Mutating a nanobody against a DUF1905 protein

The site posed the problem of covering exposed aromatic and methionine side chains while accommodating the charged and polar groups around them. It lay across the strands and adjoining loops of a DUF1905 domain-containing protein from Bacteroidota, and the binder was a nanobody (VHH). Nothing was measured here: the structures were computed, and every binding outcome was inferred from them.

Target sequence: MISFTTTLLQFAEQGEKTGWTYIEIPADMAEKLKPGNKKSFRVKGKLDNFSIKSVAIMPMGGGRFILAVNAGMRKGIGKRKGAMVKVQLQEDKTEKPFDGDLLACLDDDQEAKAGWDKLTKGHQRYFSTWIESAKTEATKTKRLTMSMKALVKGWGYSEMIRAAKAEKDGL

Starting nanobody: QLQLVESGGGLVQAGGSLRLSCTASGSSLLMGWFRQGPGKEREFVAVIMNADGSTYYVDSVKGRFTISRDNAKNTLYLQMNSLKSEDTAVYYCAAAVYESGILRNYWGKGTRVTVSS

Backbone model:
């Protein structure tokens, strides 16, 4: 978690109020936030008292980054360019979309959806990651089918894998 | 004295596509597209960072517009797909250069995009 105060800046022409508002993250703060990183990544935290999550910050060069302050954030903090804002950030590693084919299958199967909804997001992630890692469409379809059957039974990923191994071994 | 020249605007039917170009006379920290619709203030559309090619879009164009850049040519592109009547605007290329602790902004003259129903 990093904390600092900075000025809202704006990339706009001729005094326009709807330009692109951003904040600059100094190089020393960006290094604390994710050491040695020079690529865009996602953050979570607060601007003043307004919570943000899954927000990309983008490199400016020289170790500095920018965070776009969109309309929702501006409304939430009630500030415009030139105002000081307190920034509290940490890397957001927990925000990845689930596999689209998996979500589509869940929309079509109420029993599997019920099993899915009982899992923590982390346990849901195990299924999604396994499906996404398939290198062929045939393998992805097989993994989708196995996952849906497991979810109907109220199983997690580990139970599904153990059961599949037991079936292969004739147990 | 960075100069920016847009091209590629025109008349297109709803659901159609256009590709905008912007040629810059030099390099910059970032380049982007803004637009001004009839009776509206100029609004942000998309930006691309020189350092790593990372991009950011306004929500209303996500999934439909793609910003890209050819660094060898100092040329910025905006691929606009699935165009809607609300995308009708003058589109402006913009760039920022960080000079002596100040971020200086440069703008093109704009290119008109009209989306008909």
């Amino acid at each position: 978690m990093i904390s600092f105060t900075t000025t809202l800046l704006q990339f706009a022409e001729q005094g326009e109020k709807t330009g692109w508002t951003y904040i600059e993250i100094p190089a020393d703060m960006a290094e604390k936030l994710k050491p040695g990183n020079k690529k865009s990544f996602r953050v979570k935290g607060k601007l003043d008292n307004f919570s943000i999550k899954s927000v990309a910050i983008m490199p400016m060069g020289g170790g500095r980054f920018i965070l776009a302050v969109n309309a929702g954030m501006r409304k939430g903090i009630g500030k415009r360019k030139g105002a000081m804002v307190k920034v509290q950030l940490q890397e957001d590693k927990t925000e990845k979309p689930f596999d689209g084919d998996l979500l589509a299958c869940l929309d079509d199967d109420q029993e599997a959806k019920a099993g899915w909804d009982k899992l923590t997001k982390g346990h849901q992630r195990y299924f999604s990651t396994w499906i996404e890692s398939a290198k062929t469409e045939a393998t992805k379809t097989k993994r989708l089918t196995m996952s849906m059957k497991a979810l109907v039974k109220g199983w997690g990923y580990s139970e599904m894998i153990r059961a599949a191994k037991a079936e292969k071994d004739g147990l | 004295q960075l100069q920016l020249v847009e091209s590629g605007g025109g008349l297109v039917q709803a659901g159609g596509s256009l590709r905008l170009s912007c040629t810059a006379s030099g390099s910059s920290l970032l380049m982007g597209w803004f637009r001004q619709g009839p009776g509206k203030e100029r609004e942000f559309v998309a930006v691309i960072m020189n350092a790593d090619g990372s991009t950011y879009y306004v929500d209303s164009v996500k999934g439909r517009f793609t910003i890209s850049r050819d660094n060898a040519k100092n040329t910025l592109y905006l691929q606009m797909n699935s165009l809607k009547s609300e995308d009708t605007a003058v589109y402006y290329c913009a760039a920022a250069v960080y000079e002596s602790g100040i971020l200086r902004n440069y703008w093109g003259k704009g290119t008109r995009v009209t989306v008909s129903s």

Residues were numbered sequentially along each chain, not by an antibody scheme. In the starting model, binder L30, F34, A94, A96 and N105 surrounded target F11, while binder F34, F44, V47 and Y56 met target W20. The binder's CDR2 loop lay over target M58, P59 and M60. Each variant carried one binder mutation and was compared with the incumbent, the best design up to that point.

1. A51→K was predicted to diminish binding relative to the starting design. The alanine, in CDR2, had rested against target P59, and with lysine there the binder could not be placed reliably. A methyl group makes a compact nonpolar contact with a proline ring, which a long, charged side chain may have been unable to reproduce.

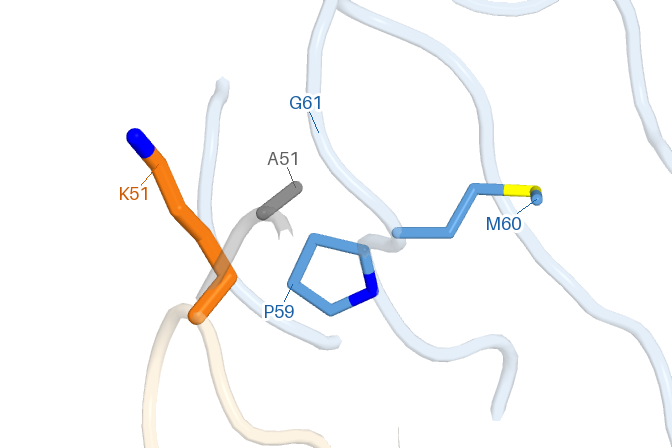
A51→K is shown near target P59, M60 and G61, with the old side chain gray, the new one orange and target residues blue. The close-ups each come from a single predicted structure, whose polar contacts are dashed; the description keeps to bonds found in a majority of the models.

2. With D52→W, predicted binding was much weaker. The aspartate, also in CDR2, had hydrogen-bonded to the backbone of target S40 and leaned on target P59; the variant gave no dependable binding geometry. An indole cannot accept a hydrogen bond as a carboxylate does and needs far more room, so either lost polarity or added bulk could have been responsible.

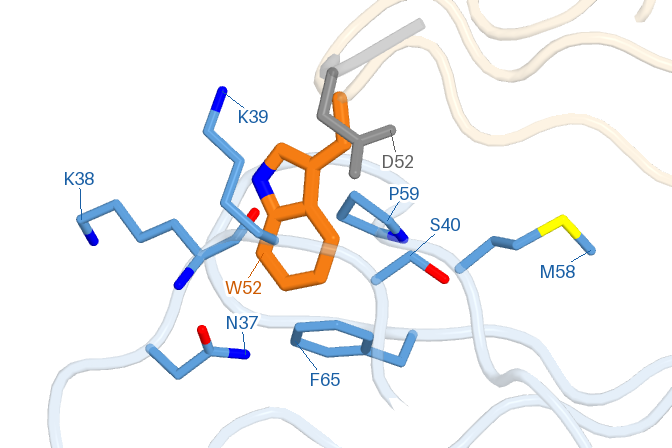
D52→W is overlaid on the incumbent's pose, near target K39, S40, M58 and P59.

3. V47→W was predicted to be strongly deleterious. The valine, on the strand leading into CDR2, had packed against target W20, but the tryptophan's contacts could not be established. Aromatic rings stack well when there is space for them. Here binder F34, F44 and Y56 already shared that target ring, and a second indole probably overcrowded the cluster.

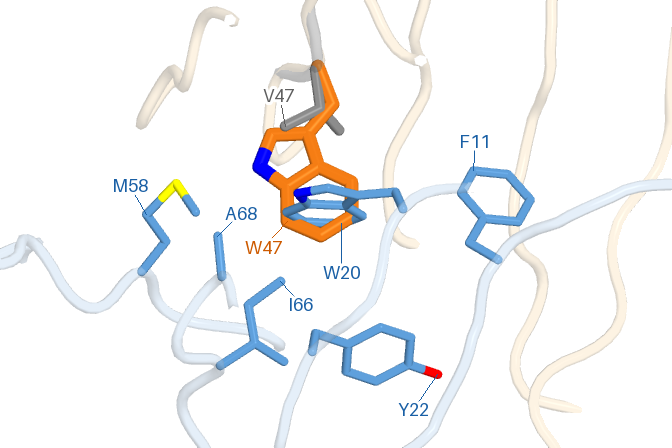
V47→W is laid onto the incumbent's pose, with target F11, W20, M58 and I66.

4. V47→Y was predicted to diminish binding sharply. The valine's contact with target W20 again gave way to an uncertain arrangement of the two proteins. Tyrosine is smaller than tryptophan and more polar, yet it too fared badly, which suggested that the space suited a short aliphatic side chain better than a ring.

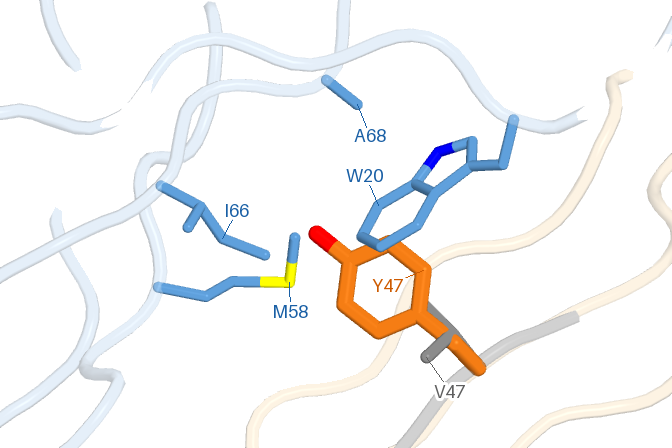
V47→Y is superimposed on the incumbent's pose, beside target W20, M58, I66 and A68.

5. For S54→T, predicted binding was far weaker. This CDR2 serine had touched target M58, and no trustworthy placement emerged with threonine. The mutation kept the hydroxyl and added only a methyl group. Branching so near the backbone may have disturbed the turn, but the one known contact did not explain the size of the loss.

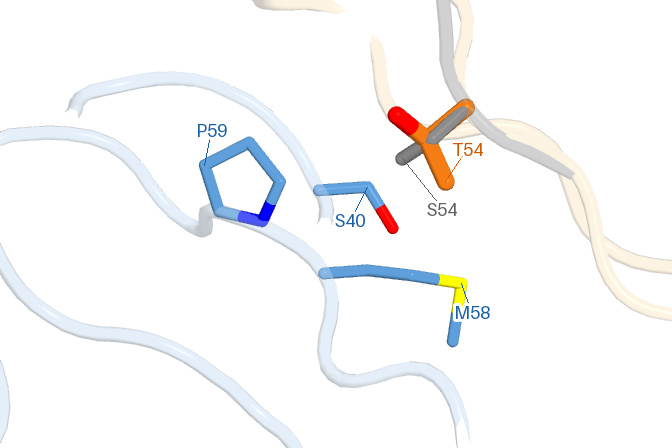
S54→T is shown on the incumbent's pose, with target S40, M58 and P59.

6. D52→E was predicted to be deleterious. The model was too uncertain to show whether glutamate kept the aspartate's bond to the target S40 backbone or its contact with target P59. Because the charge was unchanged, the likely cause was the extra methylene, which would shift the carboxylate and add flexibility. The penalty was nevertheless milder than that of tryptophan.

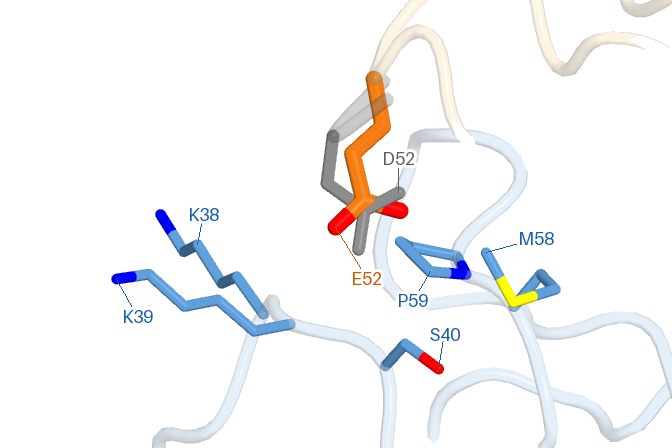
D52→E is shown alongside target K38, K39, S40, M58 and P59.

7. S54→D gave weaker predicted binding. Serine had lain against target M58, whereas the aspartate variant had no well-defined bound position. A carboxylate is costly to strip of water, and a methionine side chain offers it little in return, which may have contributed to the loss.

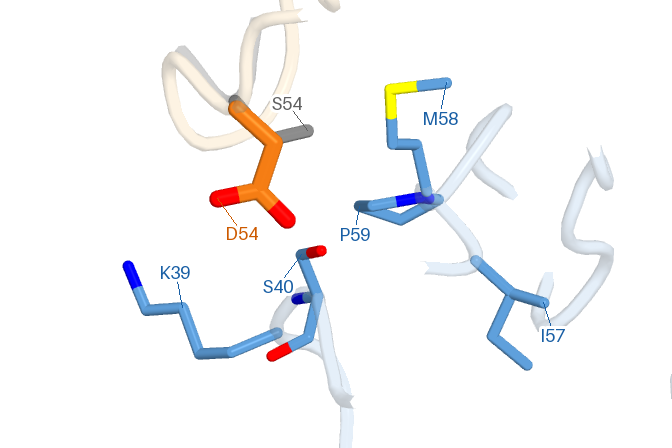
S54→D is overlaid on the incumbent's pose, near target K39, S40, M58 and P59.

8. M49→Y was predicted to be highly deleterious. The CDR2 methionine had nestled among target M58, M60 and I66, and after the mutation the complex could not be modelled with confidence. Methionine can bend to follow an uneven nonpolar surface. A rigid ring tipped with a hydroxyl probably could not settle into the same space.

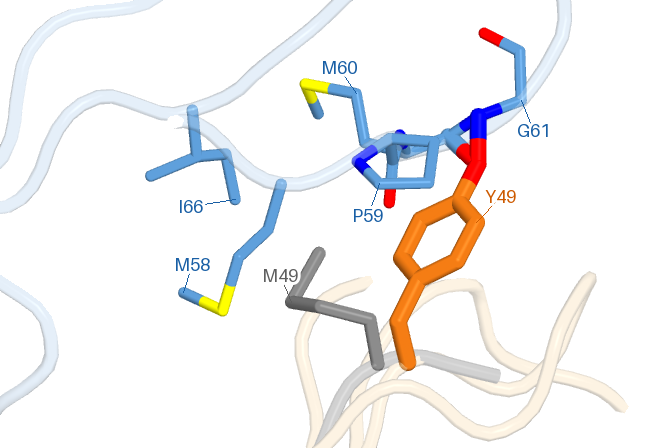
M49→Y is shown among target M58, P59, M60, G61 and I66.

9. S54→A was predicted to diminish binding. Alanine might have been expected to preserve the serine's contact with target M58, but no reliable geometry was obtained. Removing the hydroxyl, adding a methyl and introducing a charge had now all been unfavorable. One reading was that the turn needed a small, neutral, polar residue, although the contacts did not establish this.

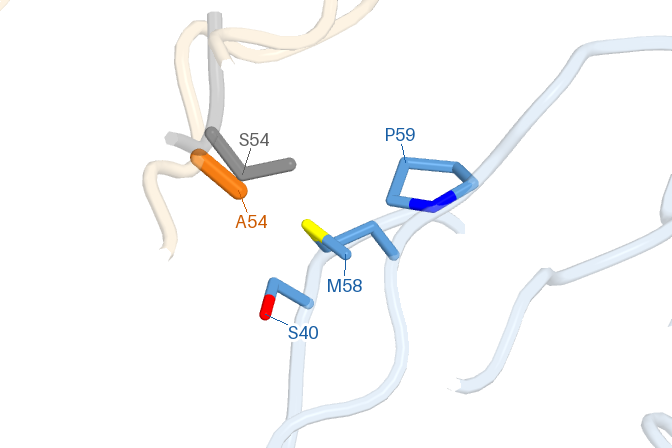
S54→A is shown next to target S40, M58 and P59.

10. N105→R made predicted binding much weaker. The asparagine, in CDR3, had formed part of the wall around target F11, and the arginine's position on the target remained unresolved. Although target E13 offered an opposite charge nearby, the longer side chain may have disrupted the close fit around the phenyl ring. The starting design was still the incumbent.

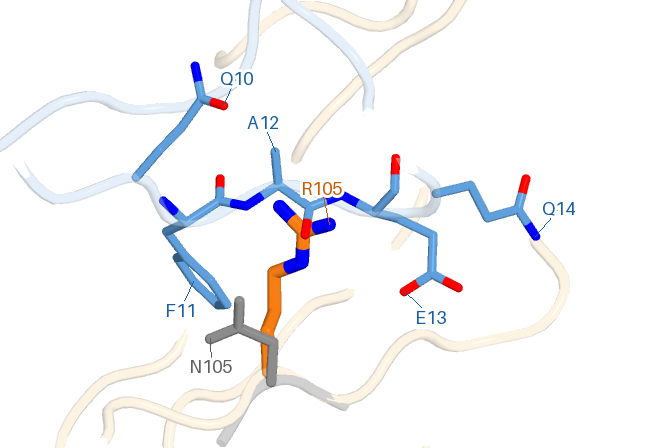
N105→R is laid onto the incumbent's pose, with target Q10, F11, A12 and E13.

11. S28→T was predicted to boost binding, and the variant became the incumbent. Neither residue at this CDR1 position made a persistent contact with the target. Elsewhere, binder R42 gained a salt bridge to target E13, and binder W107 gained packing on target F11 while losing its hydrogen bond to target E13. The contact between binder S54 and target M58 also disappeared. The benefit therefore seemed indirect, perhaps because threonine's branch restricted the shape of the loop, but the contacts left the mechanism open.

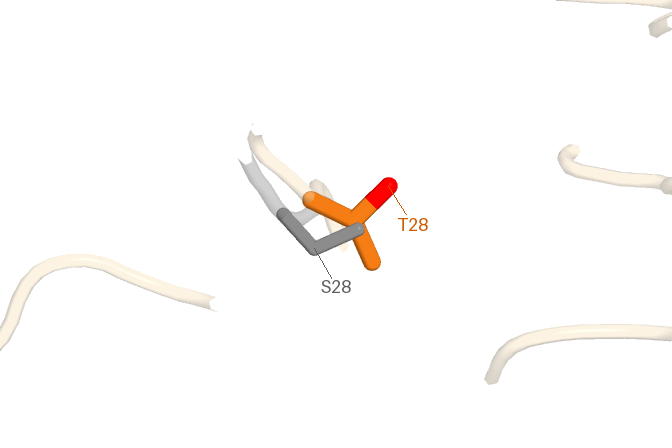
S28→T is shown with no target residue close enough to be drawn.

12. L103→G, made on the incumbent carrying T28, was predicted to diminish binding greatly. In that incumbent, this CDR3 leucine had covered target Y22 and M60. Glycine made no lasting contact, and binder D52 also lost its packing against target K39. Removing the side chain probably uncovered a nonpolar patch, and glycine's backbone freedom may have loosened the loop as well.

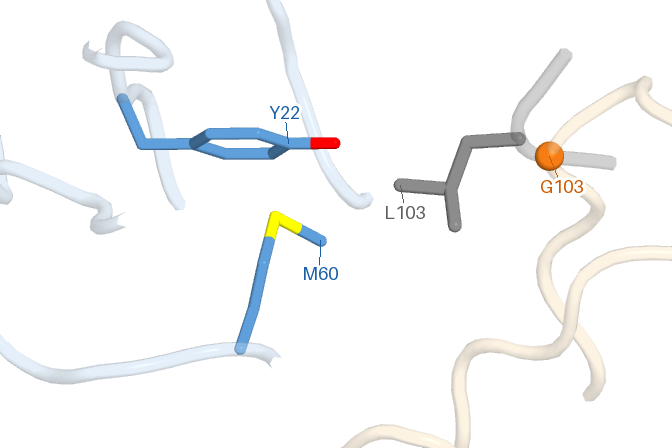
L103→G is shown with target Y22 and M60.

13. With D52→L, predicted binding was far weaker. The incumbent's aspartate had packed against target K39 and P59 and bonded to the target S40 backbone; the leucine variant could not be positioned with any certainty. Leucine branches at the same carbon as aspartate but has no polar side-chain atoms. Together with the tryptophan and glutamate results, this suggested that the site favored a hydrogen-bond acceptor on a short side chain.

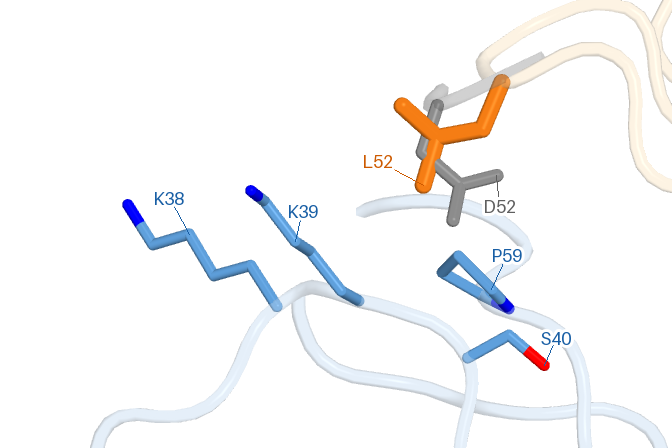
D52→L is shown beside target K38, K39, S40 and P59.

14. L30→F was predicted to be beneficial and was carried forward alongside S28→T. The CDR1 leucine had contacted only target F11, whereas phenylalanine kept that contact and also reached target W20 and I66. In addition, binder N105 gained a hydrogen bond to the backbone of target A12. The ring apparently filled available space between these nonpolar target residues. Unlike the aromatic replacements at binder positions 47 and 49, it extended the existing packing.

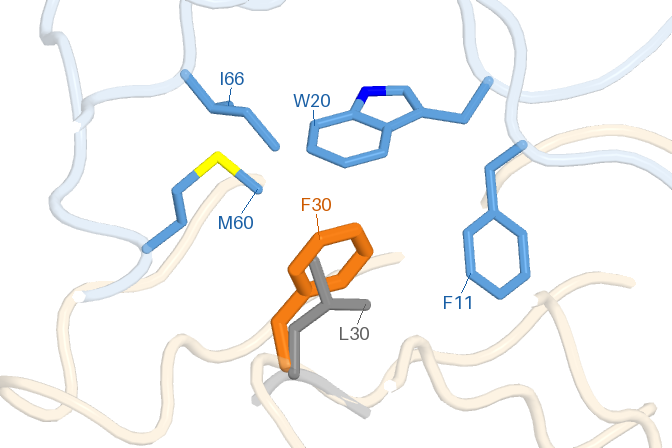
L30→F is shown among target F11, W20, M60 and I66.

15. I102→T was predicted to be neutral and was not retained. Neither isoleucine nor threonine at this CDR3 position engaged the target consistently, so the smaller, more polar side chain presumably had little to gain or lose. Although it sat directly beside binder L103, it did not share its neighbor's role at the interface.

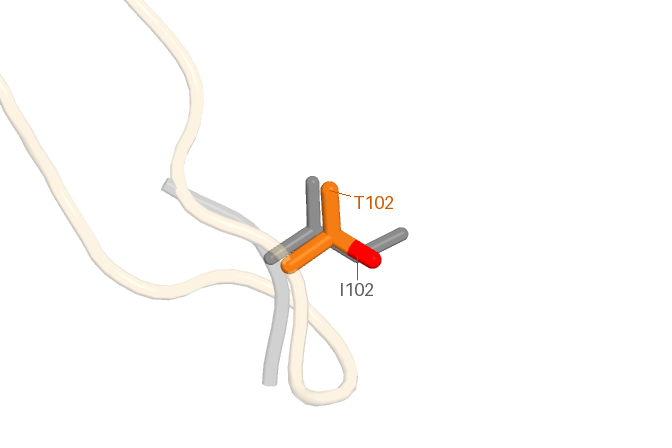
I102→T is shown without target residues, as none lay near enough to draw.

16. A95→Y resulted in weaker predicted binding, and the incumbent stood. The alanine, at the base of CDR3, had only grazed target F11, and the much larger tyrosine did no more. The contacts did not explain the loss. Side chains alternate direction along a strand, so the ring may have pointed away from the target and crowded the nanobody itself.

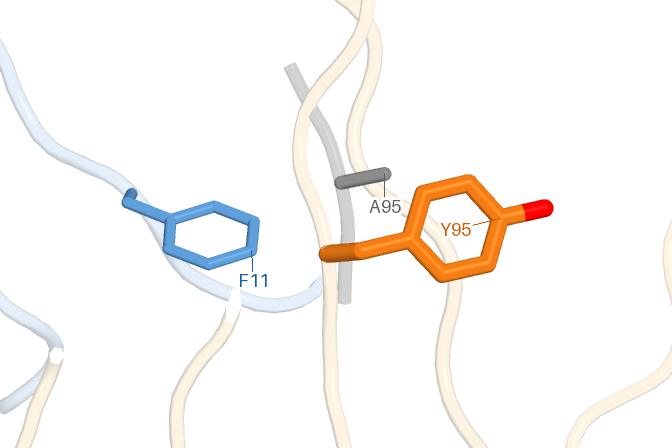
A95→Y is shown with target F11.

The best design overall was S28→T/L30→F, and its predicted binding was much stronger than that of the starting nanobody.

Final nanobody: QLQLVESGGGLVQAGGSLRLSCTASGSTLFMGWFRQGPGKEREFVAVIMNADGSTYYVDSVKGRFTISRDNAKNTLYLQMNSLKSEDTAVYYCAAAVYESGILRNYWGKGTRVTVSS

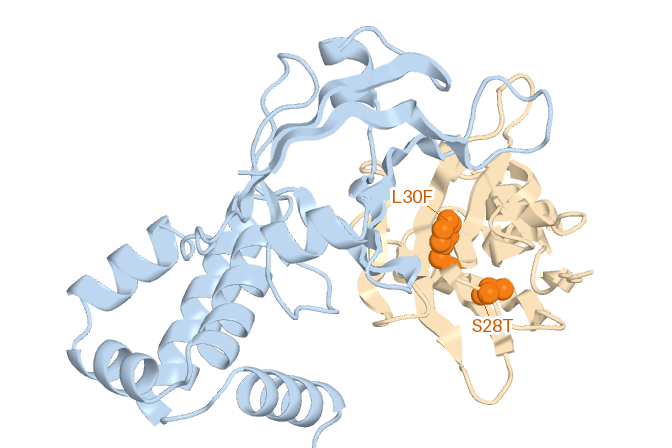
The whole final complex is shown with the target pale blue, the binder pale orange and the side chains changed by S28→T/L30→F as orange spheres.

The final interface was modelled with moderate confidence, so its finer details deserved caution. In that model, binder S54 again touched target M58, and binder R42 paired with target E16 instead of E13. Binder M49 no longer reached target I66, binder L103 touched only target M60, and binder Y98 hydrogen-bonded to target E24 and R64.

Overall, the predictions favored a closely fitted nonpolar cover over target F11, W20, M58 and M60, with polar contacts at its edge. On the binder, that meant phenylalanine at 30, compact valine at 47, flexible methionine at 49 and a substantial nonpolar side chain such as leucine at 103. Binder F34, F44, Y56, Y98 and W107 supplied further aromatic contacts, although they were never varied. Around this core, the predictions preferred short binder residues: alanine at 51 against target P59, aspartate at 52 for the target S40 backbone, serine at 54, and asparagine at 105 beside target F11 and A12. Threonine was favored at binder position 28, apparently indirectly, and tolerated at 102. The changes to avoid, by these predictions, were large rings at binder positions 47, 49 and 95, long cationic side chains at 51 and 105, loss of the side chain at 103, and even conservative replacements at 52 and 54.